Client: Which surface of the target does this binder cover? The target is a DUF1934 domain-containing protein from Bacillota, and the design is a 69-residue minibinder.

Target: MEDKEFLLTIVGTQADEEEKDEVELFTTGNFYRTDHSWCIAYDESEATGFEGNRTVVELEDDLGRVTMNRLGNTASQLIIEKGVRHQCTYNTGYGSMIIGVSGDYIHSSLTEKGGELSFGYSLDVNTSLVSENTVTITVRQPEN

Starting binder: MRREFELLRRRRLPDGIRELTARPGNRPRFIFFLPPDVTVTFSDDGRRFTISGPAVFVSKFFVDPYYAN

Backbone model:
């Protein structure tokens, strides 16, 4: 875990033909470098429904992929890769459902001083489009 | 014992899959995708529901299995 704490603003939108929903989270977290990526990590809260879990968002340097990993007792992963449909198959015993995540764009101004990461993706169920989604994470040093 | 959700919207998708959107207070919406044979019980006024079986849901930005046990 990196020791530096940064101020994070996380804005997510989800929209379809009828409705748009937006969520905004203000929290603190860690922002650090690996050999090939930037990482933004924060603790989930009771307000998100995953208290006790920690989410790590990893941006690859070539801007080709963002990975969101929720770590803890309810681990989960979301992979956003521009121009690629990542799929997960859920066999429920009542039939299979295939959830597709198709990356649309990844934009970044992240540096060691912080910045902004923004990405978009669409969700489908058995290739039927469900929603268009965006995430924007603003990383700021406290008392810049 | 089973969680009851406030129904925001329902849609039917291809292959008999049902989409149920829940409003969990101040949280982002939960969107459940239910296989054809999973039982859903609605309240008398139709404003709330429970799921009796496996499903998949999207919360915030993650896709997760749902088990009603």
């Amino acid at each position: 875990m990196e020791d530096k704490e940064f101020l994070l603003t996380i804005v997510g939108t989800q929209a379809d033909e009828e409705e748009k929903d937006e969520v905004e989270l203000f929290t603190t977290g860690n922002f650090y470098r690996t050999d090939h990526s930037w990482c933004i990590a924060y603790d989930e809260s009771e307000a998100t429904g995953f208290e006790g879990n920690r989410t790590v968002v990893e941006l690859e340097d070539d801007l080709g992929r963002v990975t969101m990993n929720r770590l803890g007792n309810t681990a989960s992963q979301l992979i956003i890769e521009k121009g690629v449909r990542h799929q997960c198959t859920y066999n429920t015993g009542y039939g299979s459902m295939i959830i597709g995540v198709s990356g649309d764009y990844i934009h970044s101004s992240l540096t060691e001083k912080g910045g902004e990461l923004s990405f978009g993706y669409s969700l489908d169920v058995n290739t039927s489009l469900v929603s268009e989604n965006t995430v924007t994470i603003t990383v700021r040093q406290p008392e810049n | 014992m089973r969680r009851e959700f406030e129904l925001l919207r329902r849609r039917r998708l291809p292959d008999g899959i049902r989409e149920l959107t829940a409003r969990p207070g101040n949280r982002p919406r939960f969107i459940f995708f239910l296989p054809p044979d999973v039982t859903v019980t609605f309240s008398d006024d139709g404003r709330r529901f429970t799921i009796s079986g496996p499903a998949v849901f999207v919360s915030k930005f993650f896709v997760d299995p749902y088990y009603a046990n």

Consultant: It covers a set of strands rich in hydrophobic side chains, along with neighbouring loops, some of them acidic. All structures and shifts in binding discussed here are computed predictions, with no measurement behind them.

Client: What happens with I to F at position 17, in the binder's second strand?

Consultant: The modelled interface deteriorates, so the starting design remains the current lead. I17 rests against target M97 and V125, whereas the candidate has no reliable pose. A rigid ring may fit poorly there, despite being hydrophobic.

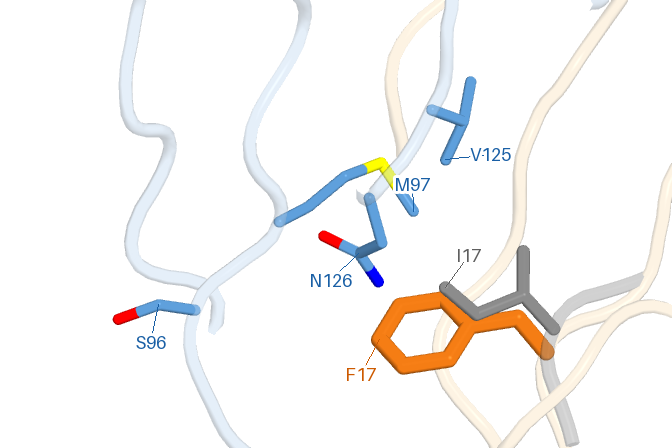
I to F at position 17 near target M97 and V125, with the old side chain gray, the new one orange and target residues blue. The close-ups each come from a single predicted structure, whose polar contacts are dashed; only those that persist from model to model count as bonds in the text.

Client: And P to Q at position 54, in a loop, with D to E at position 64, in strand seven?

Consultant: The modelled interface holds about steady, and neither change is kept. P54 lies against target T92 and Y94, while Q54 only grazes target N91. E64 preserves the salt bridge to target R70 but loses the hydrogen bond to target S76, suggesting that the charge matters more than that bond.

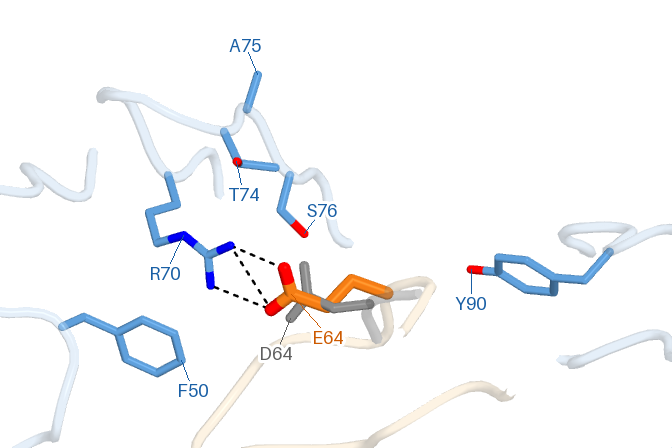
D to E at position 64, with target R70 and S76.

Client: What about R to W at position 11, in the first strand?

Consultant: The modelled interface deteriorates sharply. R11 only brushes target D16 and V130, yet the candidate cannot be placed with confidence. Such light contacts explain little, though losing a positive charge beside an acidic loop could contribute.

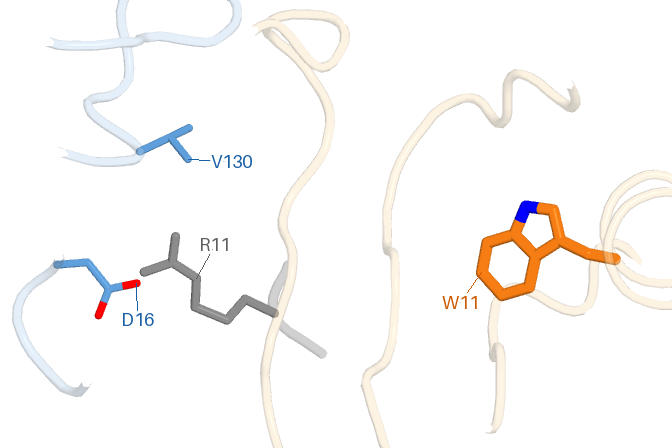
R to W at position 11, laid onto the earlier pose, near target D16 and V130.

Client: How does V to K at position 56, in strand six, fare?

Consultant: It brings a large deterioration in the modelled interface. V56 nestles against target Y90, M97 and I99, and with lysine no dependable pose emerges. This hydrophobic patch probably cannot accommodate a long, charged side chain.

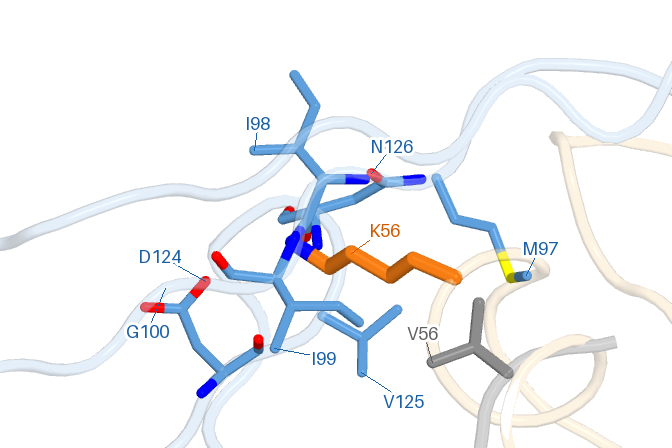
V to K at position 56, overlaid on the earlier pose, beside target M97 and I99.

Client: What does R to E at position 29, in a loop, do?

Consultant: The modelled interface improves greatly, and this candidate becomes the current lead. R29 touches target E19 and D21, forming a salt bridge with the former. E29 gives that up and sits near the like charge of target D21, so local chemistry does not explain the gain. Elsewhere, binder F61 gains contact with target V11 and binder P54 leaves target Y94, which may reflect a small shift in seating.

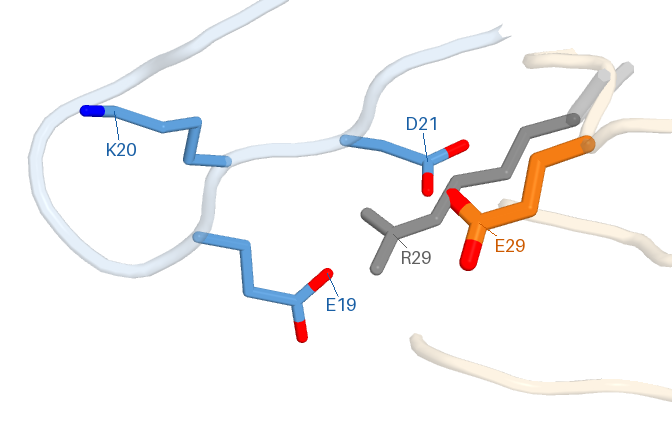
R to E at position 29, with target E19 and D21.

Client: With E29 in place, what about V to P at position 58, in strand six?

Consultant: The modelled interface deteriorates severely. V58 leans on target L123, and the proline candidate has no trustworthy pose. Proline lacks a backbone amide hydrogen and restricts the chain, so it may distort the strand.

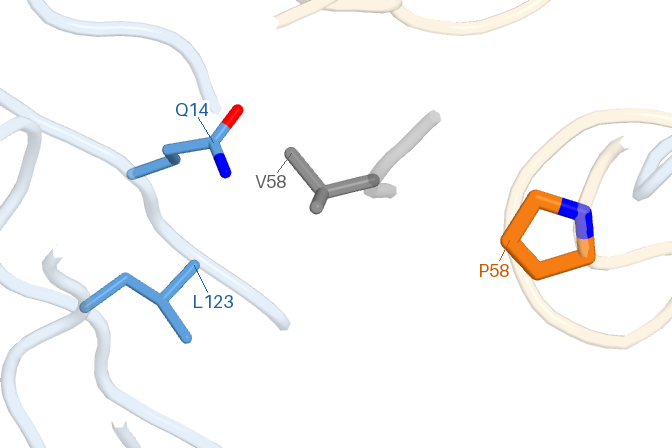
V to P at position 58, laid onto the earlier pose, near target Q14 and L123.

Client: And R to G at position 27, in a loop, with F to E at position 33, in strand three?

Consultant: Together they make the modelled interface deteriorate greatly, leaving the pose uncertain. In the current lead, R27 touches target G49, and F33 covers target M97, V125 and V130. A charge on that hydrophobic patch is a plausible cause, but the glycine's effect cannot be separated out.

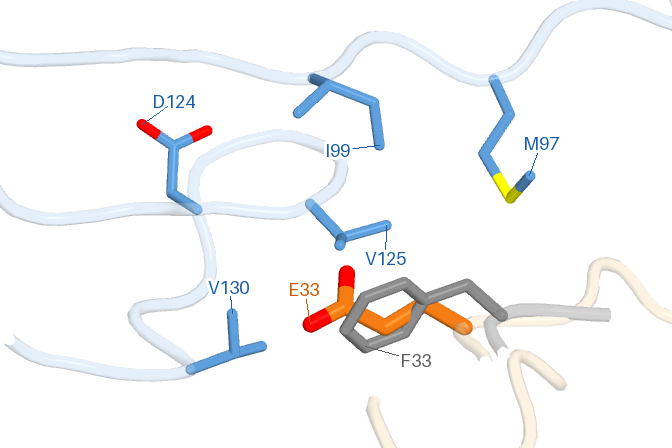
F to E at position 33, overlaid on the earlier pose, with target M97, V125 and V130.

Client: What comes of P to F at position 28, in a loop, plus F to L at position 62, in strand seven?

Consultant: The modelled interface deteriorates by a wide margin. F28 keeps proline's contact with target V23 and adds target T48. L62 still meets target M68 and R70 but loses the ring's reach to target T55, N69 and S76. The reduced coverage may be costly, though either change could be responsible.

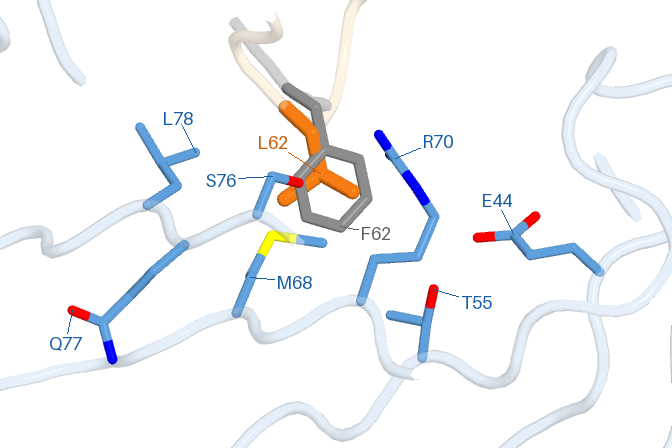
F to L at position 62, among target T55, M68, R70 and S76.

Client: How about K to F at position 60, in a loop?

Consultant: Here the modelled interface deteriorates. K60 lies along target G12, Q14, D21, E22 and V23, with a salt bridge to D21 and a backbone hydrogen bond to target Y121. F60 merely skims Y121, so a ring apparently cannot replace lysine's flexible stem and charged tip.

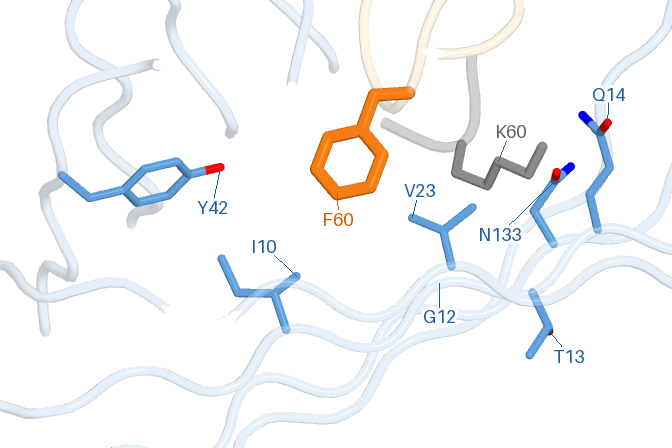
K to F at position 60, near target G12, Q14 and V23.

Client: And V to L at position 63, in strand seven?

Consultant: A steep deterioration of the modelled interface follows. V63 contacts target Y90 and I99, and its backbone hydrogen-bonds to target S76. L63 instead meets target Y121, L123 and N133. Such different partners suggest that the larger side chain forces a rearrangement.

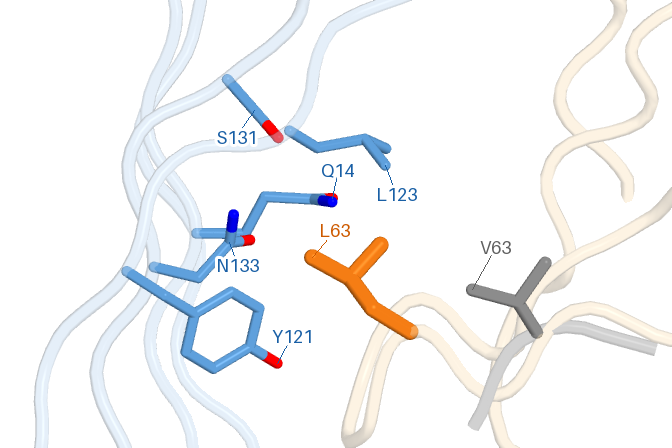
V to L at position 63, with the old binder laid onto the new pose, near target Y121, L123 and N133.

Client: What happens with F to W at position 57, in strand six?

Consultant: The modelled interface improves, and W57 joins E29 in the current lead. F57 touches target F50, while W57 has no consistent target partner, and binder P54 and F62 also shed contacts. None of that accounts for the gain, although an effect on the binder's own fold is possible.

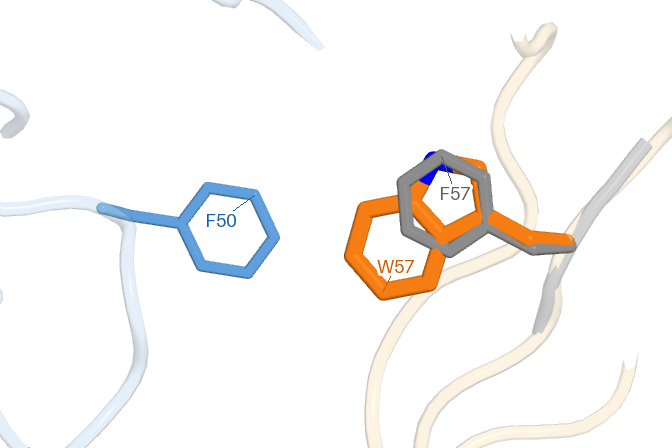
F to W at position 57, with target F50.

Client: What about S to N at position 59, in the adjoining loop?

Consultant: The modelled interface deteriorates heavily. S59 makes only glancing contact with target Q14 and N133, and asparagine leaves the binder without a convincing pose. The contacts offer no clear reason, but the loop may need a small residue here.

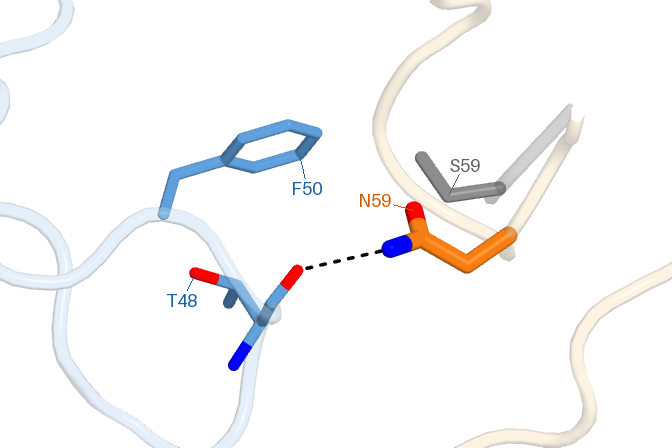
S to N at position 59, with target T48 and F50.

Client: And F to Y at position 61, in the same loop?

Consultant: That makes the modelled interface deteriorate sharply. F61 sits among target I10, V11, G12, L25, M68 and V135. Tyrosine retains I10 and G12 and touches target V23, but loses the rest. Its hydroxyl is probably hard to bury in so nonpolar a pocket.

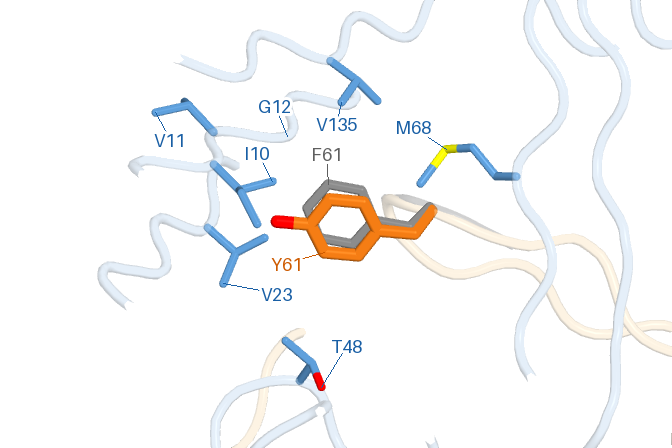
F to Y at position 61, among target I10, G12, M68 and V135.

Client: What does R to K at position 27 do?

Consultant: The modelled interface is essentially unchanged, and the current lead keeps arginine. R27 hydrogen-bonds to the backbone of target E46 and touches target G49, while K27 only brushes that stretch. These particular contacts seem to contribute little.

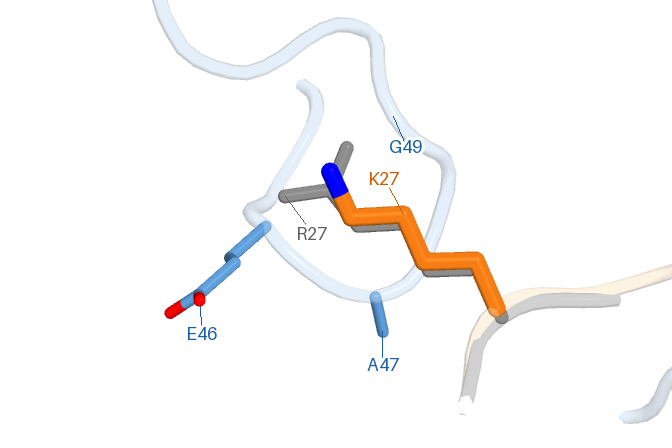
R to K at position 27, beside target E46, A47 and G49.

Client: How does I to N at position 17 fare?

Consultant: The modelled interface deteriorates greatly. N17 keeps isoleucine's contact with target M97 but loses target V125. Taken with the phenylalanine candidate, this suggests that the site needs both hydrophobic character and a suitable shape.

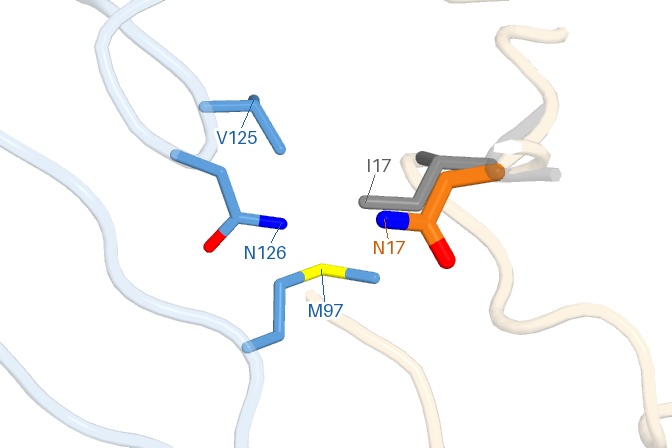
I to N at position 17, with target M97 and V125.

Client: What about K to F at position 60 again, now alongside W57?

Consultant: This time the deterioration of the modelled interface is large. The change removes the lysine that pairs with target D21 and lies along the nearby strands, and no reliable pose remains. Both backgrounds point to a preference for lysine over a ring.

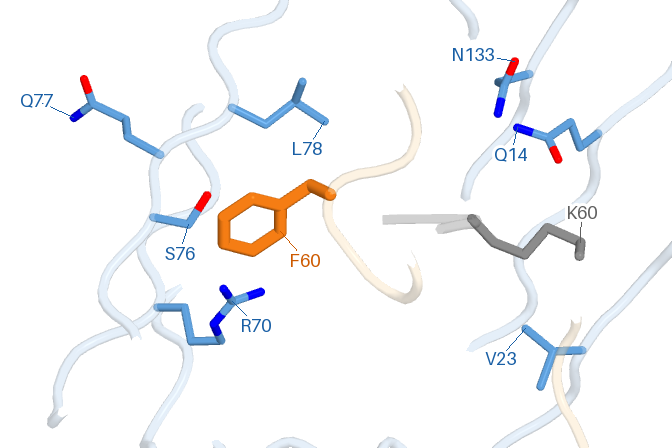
K to F at position 60, laid onto the earlier pose, near target Q14 and V23.

Client: And F to R at position 33 with D to Y at position 64?

Consultant: The modelled interface deteriorates severely, and the binder's placement becomes uncertain. The pair removes both the ring covering target M97, V125 and V130 and the carboxylate engaging target R70 and S76. Either loss could matter, and this candidate cannot distinguish them.

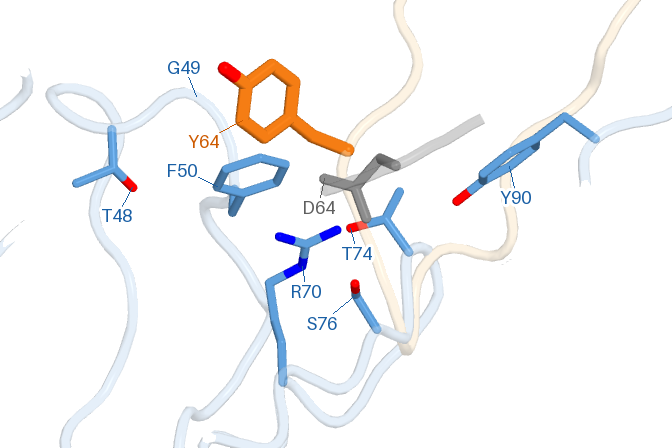
D to Y at position 64, overlaid on the earlier pose, near target R70 and S76.

Client: What comes of P to E at position 24 with E to P at position 29, both in loops?

Consultant: The modelled interface improves, and both changes enter the current lead. Position 24 has no stable target contact before or after. P29 only grazes target D21, where E29 places a like charge. Relief of that repulsion may help, but glutamate also outperforms arginine here, so charge alone is no explanation. Loop shape may matter, and neither change can take sole credit.

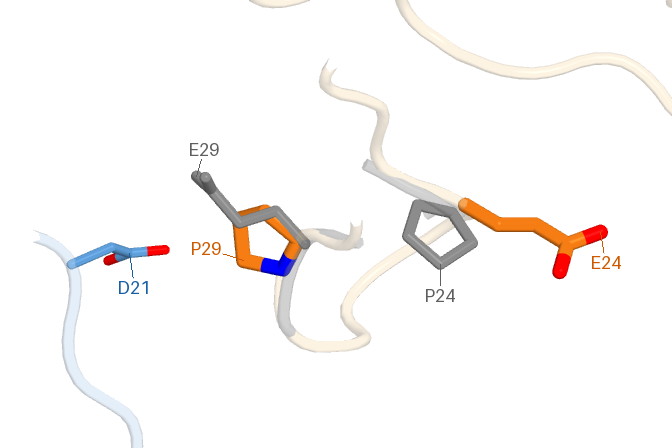
E to P at position 29 and P to E at position 24, with target D21.

Client: What about F to P at position 30, in strand three?

Consultant: The modelled interface deteriorates, so F30 stays. Neither residue steadily touches the target. Binder residues 35 to 37 gain contacts around target Y94, but binder R11 loses a salt bridge to target E17 and binder I31 leaves target Q14. Proline may be disturbing the strand that positions its neighbours.

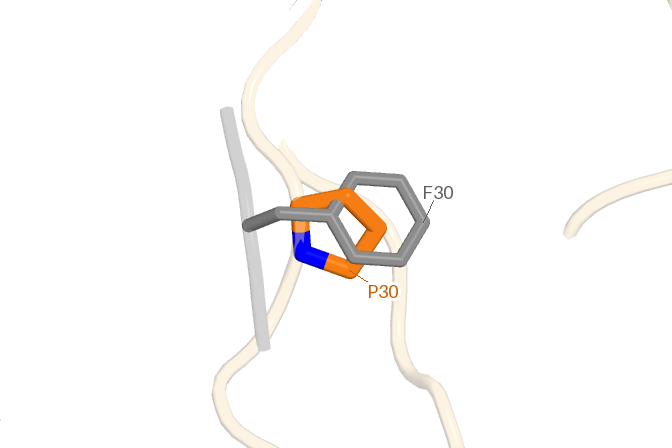
F to P at position 30, with no target residue close enough to be drawn.

Client: Which design is best overall?

Consultant: It is the candidate carrying P to E at position 24, R to P at position 29 and F to W at position 57. Its modelled interface improves greatly over the start, and its pose is predicted with confidence.

Final binder: MRREFELLRRRRLPDGIRELTAREGNRPPFIFFLPPDVTVTFSDDGRRFTISGPAVWVSKFFVDPYYAN

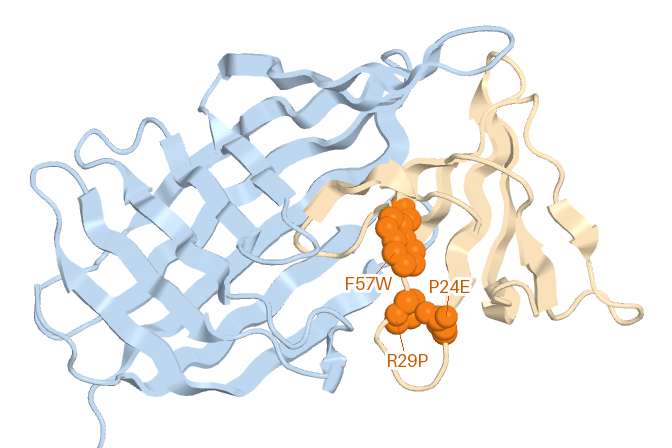
The whole final complex, with the target pale blue, the binder pale orange and side chains that differ from the start as orange spheres.

Client: So what does this target want from a binder?

Consultant: The predictions favor closely fitted hydrophobic side chains. On the binder, that means phenylalanine at 61 for the pocket around target I10, M68 and V135, isoleucine at 17 against target M97 and V125, and valines at 56 and 63 beside target I99. Binder F33 and F62 also appear to carry the interface, though their evidence comes from paired changes.

Around that core, they favor lysine at binder position 60 for target D21 and an acidic residue at 64 for target R70. Binder R9 and R11 complement the target's acidic loop at D16 to E18.

They disfavor polar or charged groups on the hydrophobic patches, the larger replacements tried at binder positions 17, 59 and 63, and proline in the strands at 30 and 58. The predicted gains come from positions that end up with little direct target contact, while the core side chains stay as they are.